# Substitutions in a minibinder against a Bro-N domain-containing protein

A phenylalanine, set on a helix rich in lysines, was the most distinctive residue of the site on the target, a Bro-N domain-containing protein from Lysinibacillus odysseyi. The binder was a helical minibinder of 67 residues. All structures and outcomes here were computed predictions, untested by experiment.

Target sequence: MRHIFELKSIVHNLIILELTLKTLEYDKARLTGLKMAPVMEEWYEVKSKEVFSDIVKVKKDLSKDGCKIASSSNDGMFTEYAILVRGETHHYRYSNIALRNWCMEEMKRLLGMPYRTPEDMR

Starting binder sequence: LSKGGELSEDDFMEVLYIIYKQDSYESEIEVGKKYYSRMTPDQKETVVDFIADDPSLADDLAKRLSQ

Predicted starting complex, target first:
């Protein structure tokens, strides 16, 4: 069984993947009127399925340690995640600006652009 | 997805994605029921965890998916 500090980076990855999936879905719904909409819709669908598959795999990996995101609360500047680990609740608090910046890097990765990793942004 | 028999991992992932796109708990269950008997024990555990928001509801959900 992994300790909480080992799980923290995996939970971070899950948070960003879930936000990225929501962003992909949000942007896909707003392609109406673009000349290249059909190609962009295909790209968004392919990437959404890839991100979804990664989310499922990460959630399954976390479940081996009884770990899940139980809830989140957003006050406009910060989002606090309640993480359940083997029945014990831990709280991770992110600035919304940091969450947006992480999602931007994940979007860059999906687009095949240069991107930064968590270690790069430490 | 069109053929019977045990679900491949790709087919299972497609089922989960279809469930993800549902707009209600009951419609998630309806999709799950269509494929549950074709799932491996590991896949069954995964889909139950995927649909059940509350772990205390997992056994009841598994029973519903088996019906």
């Amino acid at each position: 069984m992994r300790h909480i500090f080992e799980l923290k980076s995996i939970v971070h990855n899950l948070i960003i993947l879930e936000l990225t999936l929501k962003t992909l879905e949000y942007d896909k719904a707003r392609l109406t009127g673009l000349k290249m909409a059909p190609v962009m819709e295909e790209w968004y669908e392919v990437k959404s399925k890839e991100v979804f598959s990664d989310i499922v795999k990460v959630k399954k990996d976390l479940s081996k340690d009884g770990c899940k995101i139980a809830s989140s609360s957003n006050d406009g500047m910060f989002t606090e995640y309640a993480i359940l680990v083997r029945g014990e609740t831990h709280h991770y608090r992110y600035s919304n600006i940091a969450l947006r910046n992480w999602c931007m890097e994940e979007m860059k990765r999906l687009l095949g652009m240069p991107y930064r990793t968590p270690e790069d942004m430490r | 997805l069109s053929k019977g028999g045990e679900l491949s991992e790709d087919d299972f992932m497609e089922v989960l994605y279809i469930i993800y796109k549902q707009d209600s708990y009951e419609s998630e269950i309806e999709v799950g029921k269509k494929y549950y008997s074709r799932m491996t024990p590991d896949q069954k555990e995964t889909v139950v965890d995927f649909i059940a928001d509350d772990p205390s509801l997992a056994d009841d959900l598994a029973k519903r998916l088996s019906q």

At the start, binder helix 1 laid M13, L16, Y17 and Y20 against that phenylalanine, target F52, joined by binder F50 from helix 3. Binder E14 and D42 formed salt bridges with target K49 and K60, respectively. Below, residues belong to the binder unless assigned to the target. Each variant was made from the current lead, initially the starting design.

## 1. M13→H, E14→Y and Y17→D

M13→H, E14→Y and Y17→D, applied to helix 1, yielded a much looser predicted binder. M13 had rested on target F52, S53 and V56, and Y17 on target K49 and F52, while E14 supplied a salt bridge. The variant could not be placed reliably, perhaps because hydrophobic cover and charge pairing were removed together.

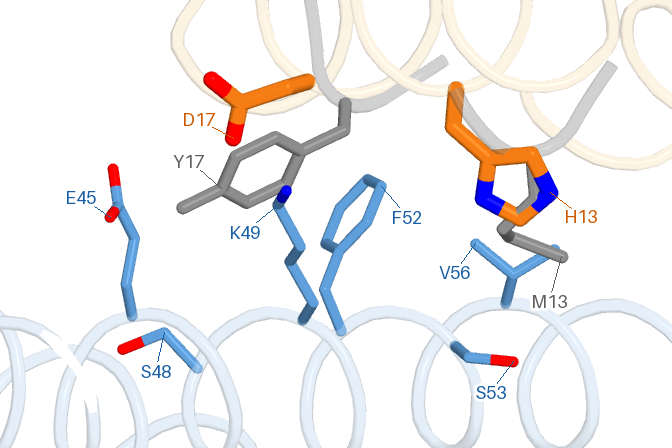
Y17→D and M13→H near target K49, F52, S53 and V56, with old side chains gray, new ones orange and target residues blue. In every panel, a dashed line is a polar contact in that particular model; the description keeps to bonds found in a majority of the models.

## 2. E14→I and Y20→D

The predicted effect of E14→I and Y20→D on binding, judged against the current lead, was a large reduction. Y20 had covered target L21, E25 and F52 and hydrogen-bonded to that glutamate. In a shifted pose, D20 touched target F52 and paired with target K59, while I14 found no lasting partner. The new salt bridge apparently could not offset the losses.

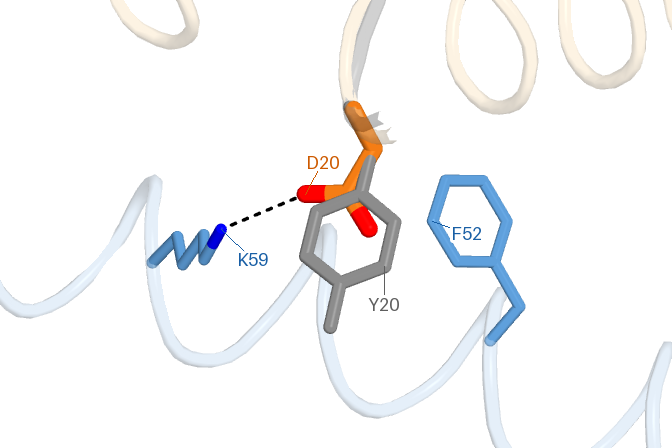
Y20→D beside target F52 and K59, with the old binder overlaid on the new pose.

## 3. L16→T and D42→E

When L16→T and D42→E were applied, computed binding went down sharply. The smaller threonine retained target F52 but lost target V56, and M13 also slipped off the target's ring. On helix 3, E42 only grazed target K60, so conserving the charge did not conserve the salt bridge.

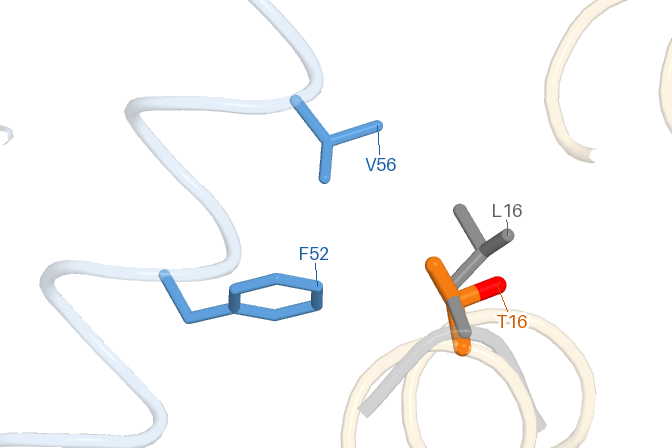
L16→T beside target F52 and V56.

## 4. M13→E, E14→L and Y17→S

With the binder carrying M13→E, E14→L and Y17→S, its predicted affinity fell. E13 hydrogen-bonded to target S53 but left target V56, and neither L14 nor S17 held target K49. The pose moved, separating D42 from target K60. New hydrogen bonds seemed a poor exchange for nonpolar surface and salt bridges.

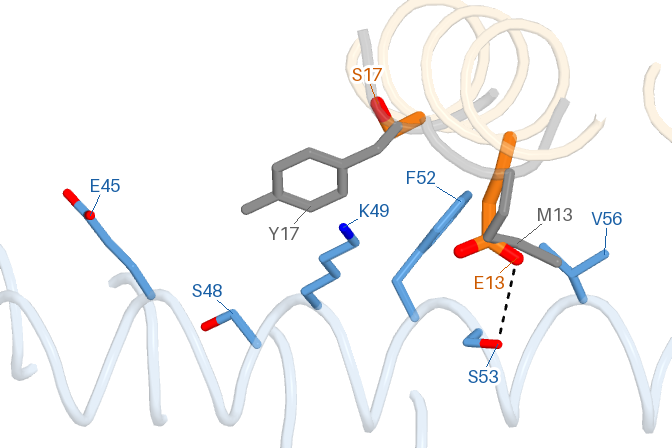
M13→E and Y17→S near target K49, F52, S53 and V56.

## 5. M13→L and D42→Y

M13→L and D42→Y yielded a far looser modelled binder. Where flexible methionine had spanned target F52, S53 and V56, branched leucine reached only the valine. Y42 lay against target K60 but had no charge to pair with it. Either loss could have been responsible.

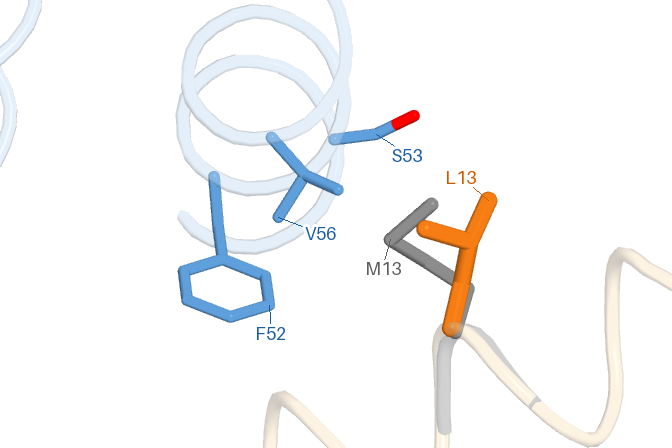
M13→L beside target F52, S53 and V56.

## 6. Y17→Q and Y20→H

The effect of Y17→Q and Y20→H on predicted binding was a reduction. Both new residues touched target F52, but H20 gave up target L21 and E25 for a hydrogen bond to target E18. The binder shifted and lost its salt bridges to target K49 and K60, which probably added to the cost of smaller, more polar side chains.

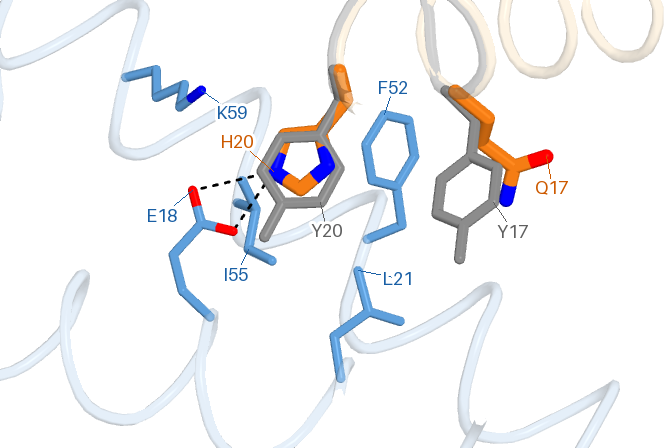
Y20→H and Y17→Q near target E18, L21 and F52, with the old binder overlaid on the new pose.

## 7. Y17→L and T46→D

When Y17→L and T46→D were applied, predicted binding went up, and this variant became the current lead. L17 kept a hydrophobic contact with target F52. On helix 3, T46 had only skimmed target V56 and K60, whereas D46 formed a salt bridge with that lysine.

The binder also resettled: Y20 moved its hydrogen bond from target E25 to target E18, K21 paired with target E25, and F50 reached target K59. These gains apparently outweighed the lost bridge between E14 and target K49, although neither substitution was tested alone.

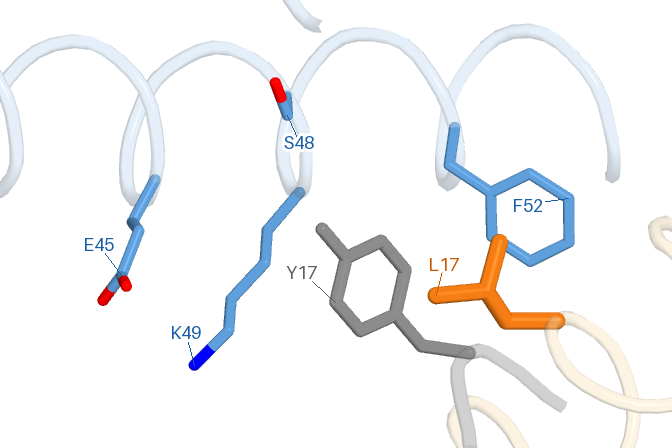
Y17→L near target E45, S48, K49 and F52.

## 8. L16→F and L17→F

With the binder carrying L16→F and L17→F, its expected affinity fell steeply. F16 kept target F52 and V56, and F17 spread over target S48, K49 and F52. However, the pose changed, breaking the links from Y20 to target E18 and from K21 to target E25. K21 now paired with target E45 but lay near the like charge of target K28. The larger rings may have displaced helix 1.

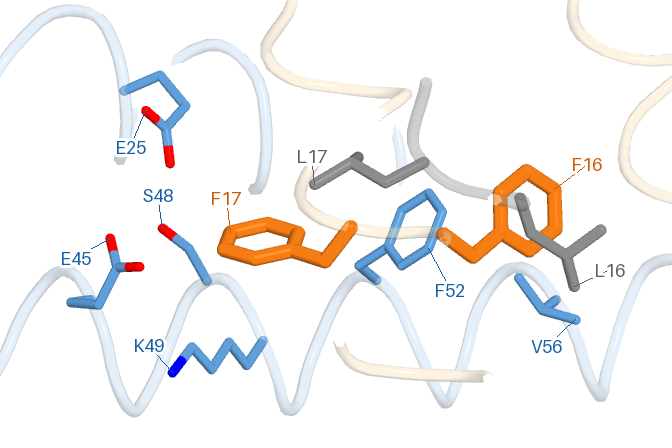
L17→F and L16→F near target S48, K49, F52 and V56.

## 9. L16→E, F50→L and I51→P

L16→E, F50→L and I51→P yielded a much looser predicted binder, with no dependable pose. L16 had covered target F52 and V56, F50 had met target F52 and K59, and I51 had brushed target K68. A charge in the hydrophobic patch, a missing ring and a proline in helix 3 were all plausible causes.

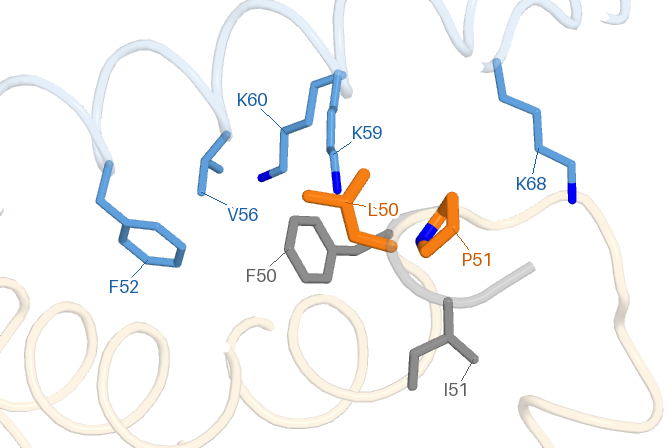
F50→L and I51→P near target F52, V56, K59 and K68.

## 10. L16→Y, D49→S and P55→Q

The computed effect of L16→Y, D49→S and P55→Q on binding was a large reduction. Y16 still met target F52 and V56, but the binder moved and F50 lost target F52 and K59. S49 gave up a faint contact with target S63, and Q55, on helix 4, left target G66. As in variant 8, a ring at position 16 may have been too bulky.

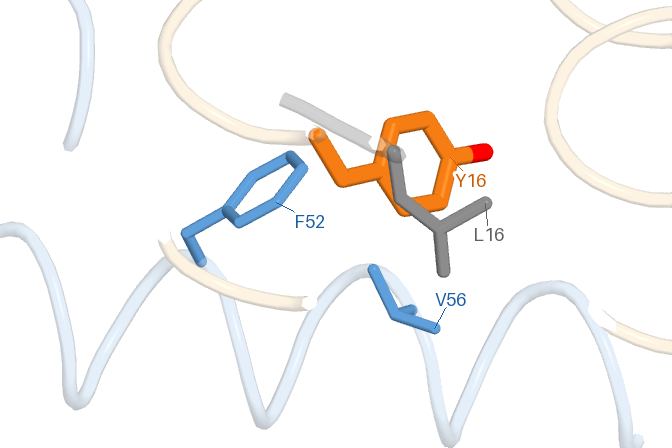
L16→Y beside target F52 and V56.

## 11. D53→N and P55→L

When D53→N and P55→L were applied, modelled binding went down. Loop residue 53 stayed at the fringe of the interface, while L55 lost proline's contact with target G66. D49 gained a hydrogen bond to target S63, but F50 left target K59, suggesting that changes around the loop affected helix 3 packing.

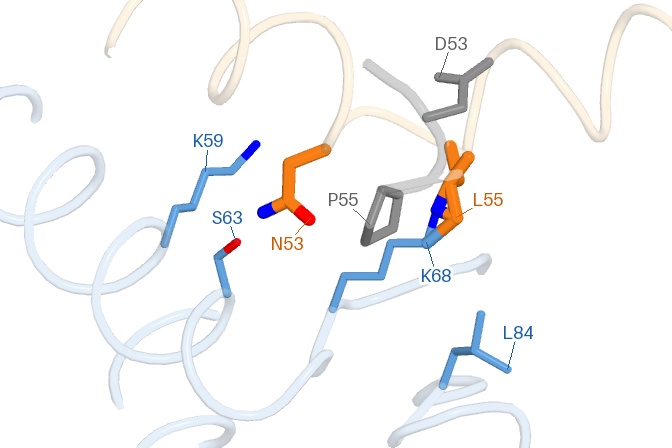
D53→N and P55→L near target K59, S63, K68 and L84, with the old binder overlaid on the new pose.

## 12. Y25→F, D53→G and S56→A

With the binder carrying Y25→F, D53→G and S56→A, its predicted affinity rose, and all three substitutions passed into the current lead. Positions 25 (helix 2) and 56 (helix 4) had no persistent target contact before or after. G53 lightly touched target S63, G66 and C67, and F50 gained target V56. Glycine may have let the loop settle, but the contacts did not establish which substitution mattered.

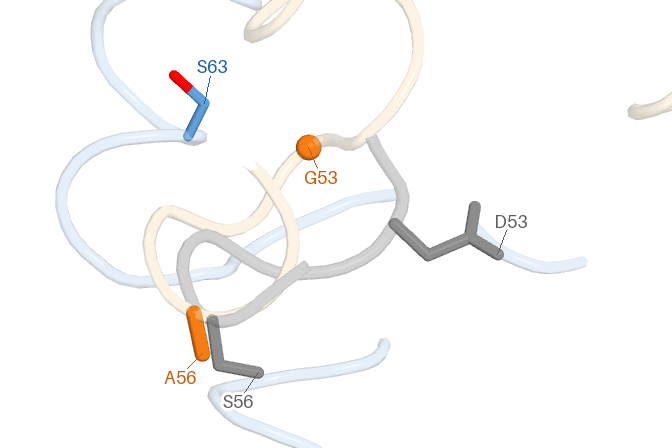
D53→G and S56→A with target S63, the old binder overlaid on the new pose.

## 13. Y20→L and K21→L

Y20→L and K21→L, applied to the current lead, yielded a far looser predicted binder whose placement was uncertain. Y20 had lain against target E18, L21 and F52, hydrogen-bonding to the glutamate, and K21 had paired with target E25. Leucines could offer neither polar interaction, which probably suited this acidic edge poorly.

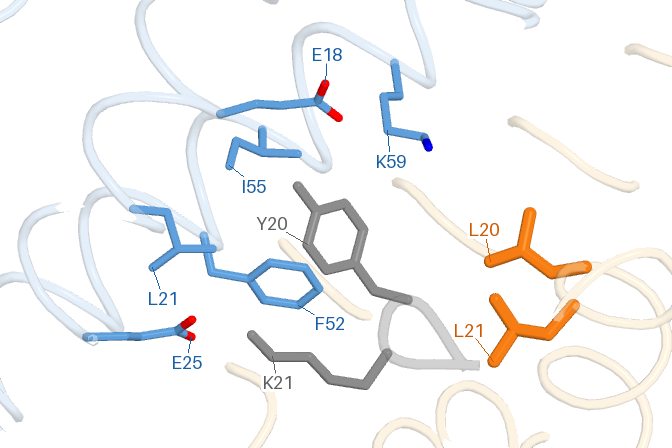
Y20→L and K21→L near target E18, L21, E25 and F52, with the variant overlaid on the earlier pose.

## 14. F50→K and D54→P

The expected effect of F50→K and D54→P on binding was a large reduction, and no reliable pose emerged. F50 had covered target F52, V56 and K59, while D54 had rested on target G66. Lysine presumably brought positive charge to a hydrophobic patch bordered by lysines, and proline may have strained the loop.

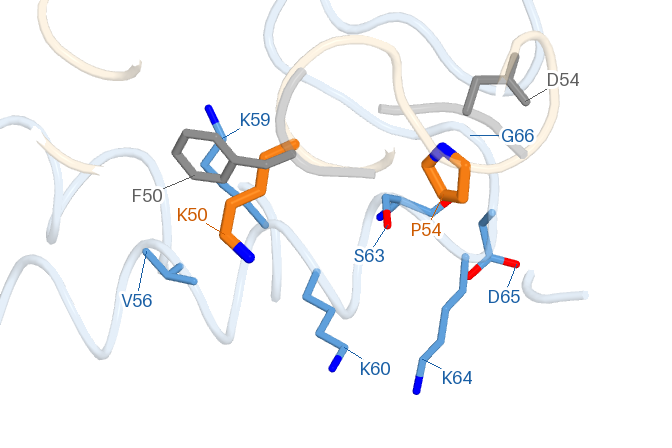
F50→K and D54→P near target V56, K59, K60 and G66, with the variant overlaid on the earlier pose.

## 15. D46→Y and D54→Y

When D46→Y and D54→Y were applied, predicted binding dropped sharply, leaving the pose unresolved. D46 had paired with target K60, and D54 had sat against target G66. Bulky, neutral rings may have crowded the interface while weakening attraction to this basic surface.

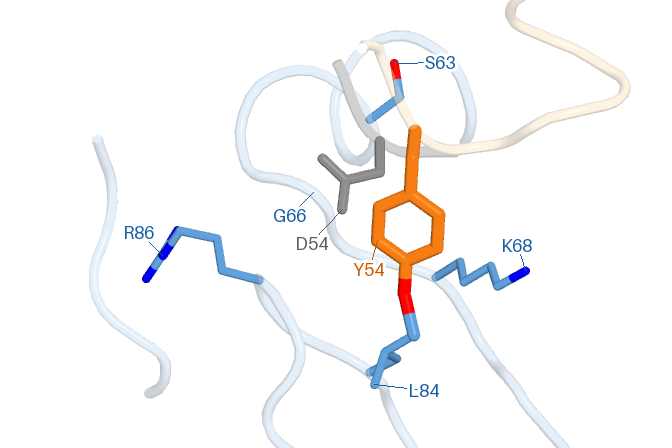
D54→Y near target S63, G66, K68 and R86.

## 16. L16→G and F50→L

With the binder carrying L16→G and F50→L, its computed affinity fell greatly, and it had no well-defined position on the target. Both original residues had covered target F52 and V56. Shrinking them probably hollowed out the central packing, and glycine may also have destabilized helix 1.

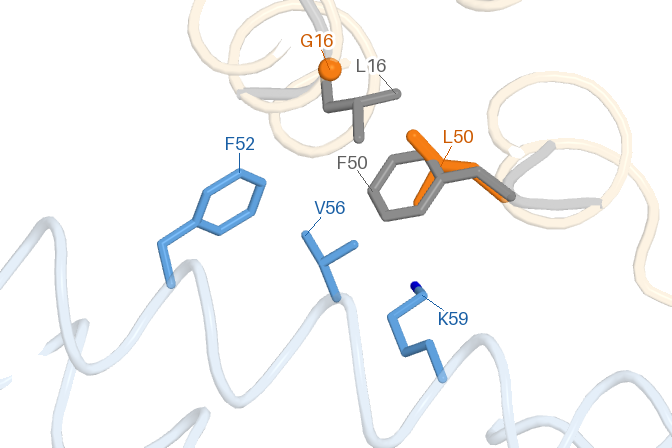
F50→L and L16→G near target F52, V56 and K59, with the variant overlaid on the earlier pose.

## 17. D49→E, F50→Y and A52→Q

D49→E, F50→Y and A52→Q, applied to helix 3, yielded a looser predicted binder. The longer E49 hydrogen-bonded to target S63, and Q52, like alanine, scarcely reached target K68. Y50 kept target K59 but lost target F52 and V56, suggesting that its hydroxyl was poorly accommodated in the nonpolar patch.

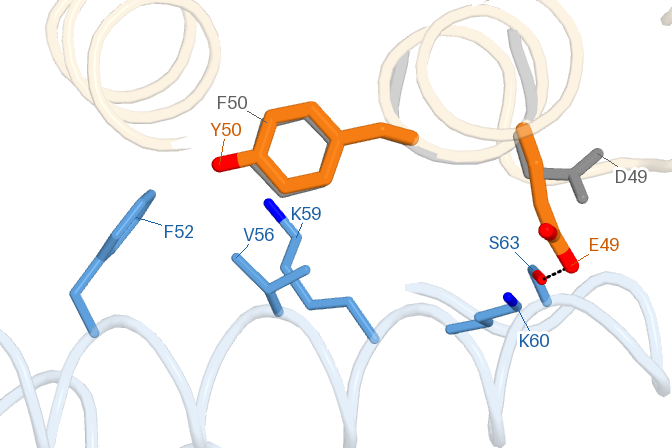
F50→Y and D49→E near target F52, V56, K59 and S63.

## 18. Y20→F and G53→Q

The modelled effect of Y20→F and G53→Q on binding was a reduction. F20 preserved the ring contacts but could not hydrogen-bond to target E18. Q53 gained a hydrogen bond to target K59 and leaned on target K68. The missing hydroxyl, a less flexible loop or both may have outweighed those gains.

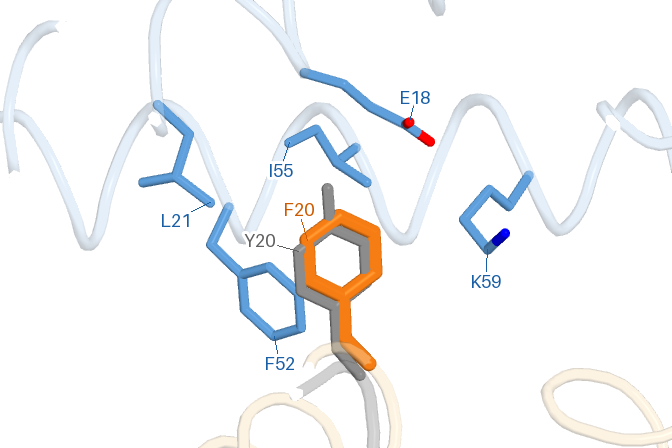
Y20→F near target E18, L21 and F52.

## 19. D11→E, D46→T and D49→Y

When D11→E, D46→T and D49→Y were applied, predicted binding stayed about flat, and the current lead was retained. Position 11 remained without a stable target contact. T46 replaced the salt bridge to target K60 with a hydrogen bond, Y49 spread across target K60, S63 and K64, and binder E45 paired with both lysines. These gains plausibly balanced the lost bridge.

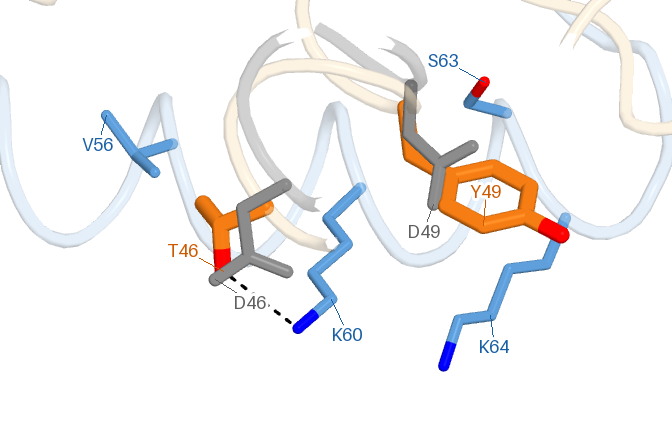
D49→Y and D46→T near target V56, K60, S63 and K64.

## The best design and what the target wanted

Variant 12 was the best design overall, carrying Y17→L, Y25→F, T46→D, D53→G and S56→A. It was predicted to bind far better than the starting design, with a confidently modelled interface.

Final binder sequence: LSKGGELSEDDFMEVLLIIYKQDSFESEIEVGKKYYSRMTPDQKEDVVDFIAGDPALADDLAKRLSQ

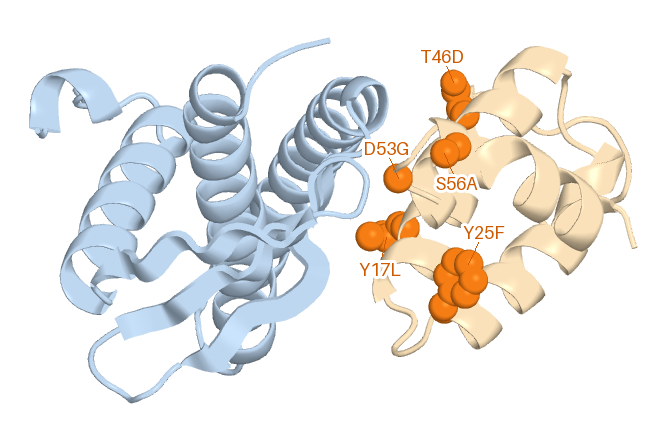
The final complex, with the target pale blue, the binder pale orange and side chains that differ from the start as orange spheres.

The predictions favored closely fitted nonpolar side chains around target F52 and V56: methionine at binder position 13, leucines at 16 and 17, and phenylalanine at 50. Around this center they favored polar partners, with Y20 providing both a ring and a hydrogen bond to target E18, K21 pairing with target E25, and an acid on helix 3, such as D46, meeting target K60. In the loop, the preferred arrangement had glycine at 53 and D54 against target G66.

The predictions disfavored variants with charges at 13, 16 or 50, smaller or aromatic residues at 16, small or strongly polar residues at 17, or any tested replacement for Y20, F50, D54 or P55. Because substitutions always came in groups, these preferences remained inferences. Overall, the predictions favored preserving the central packing over adding hydrogen bonds at its expense.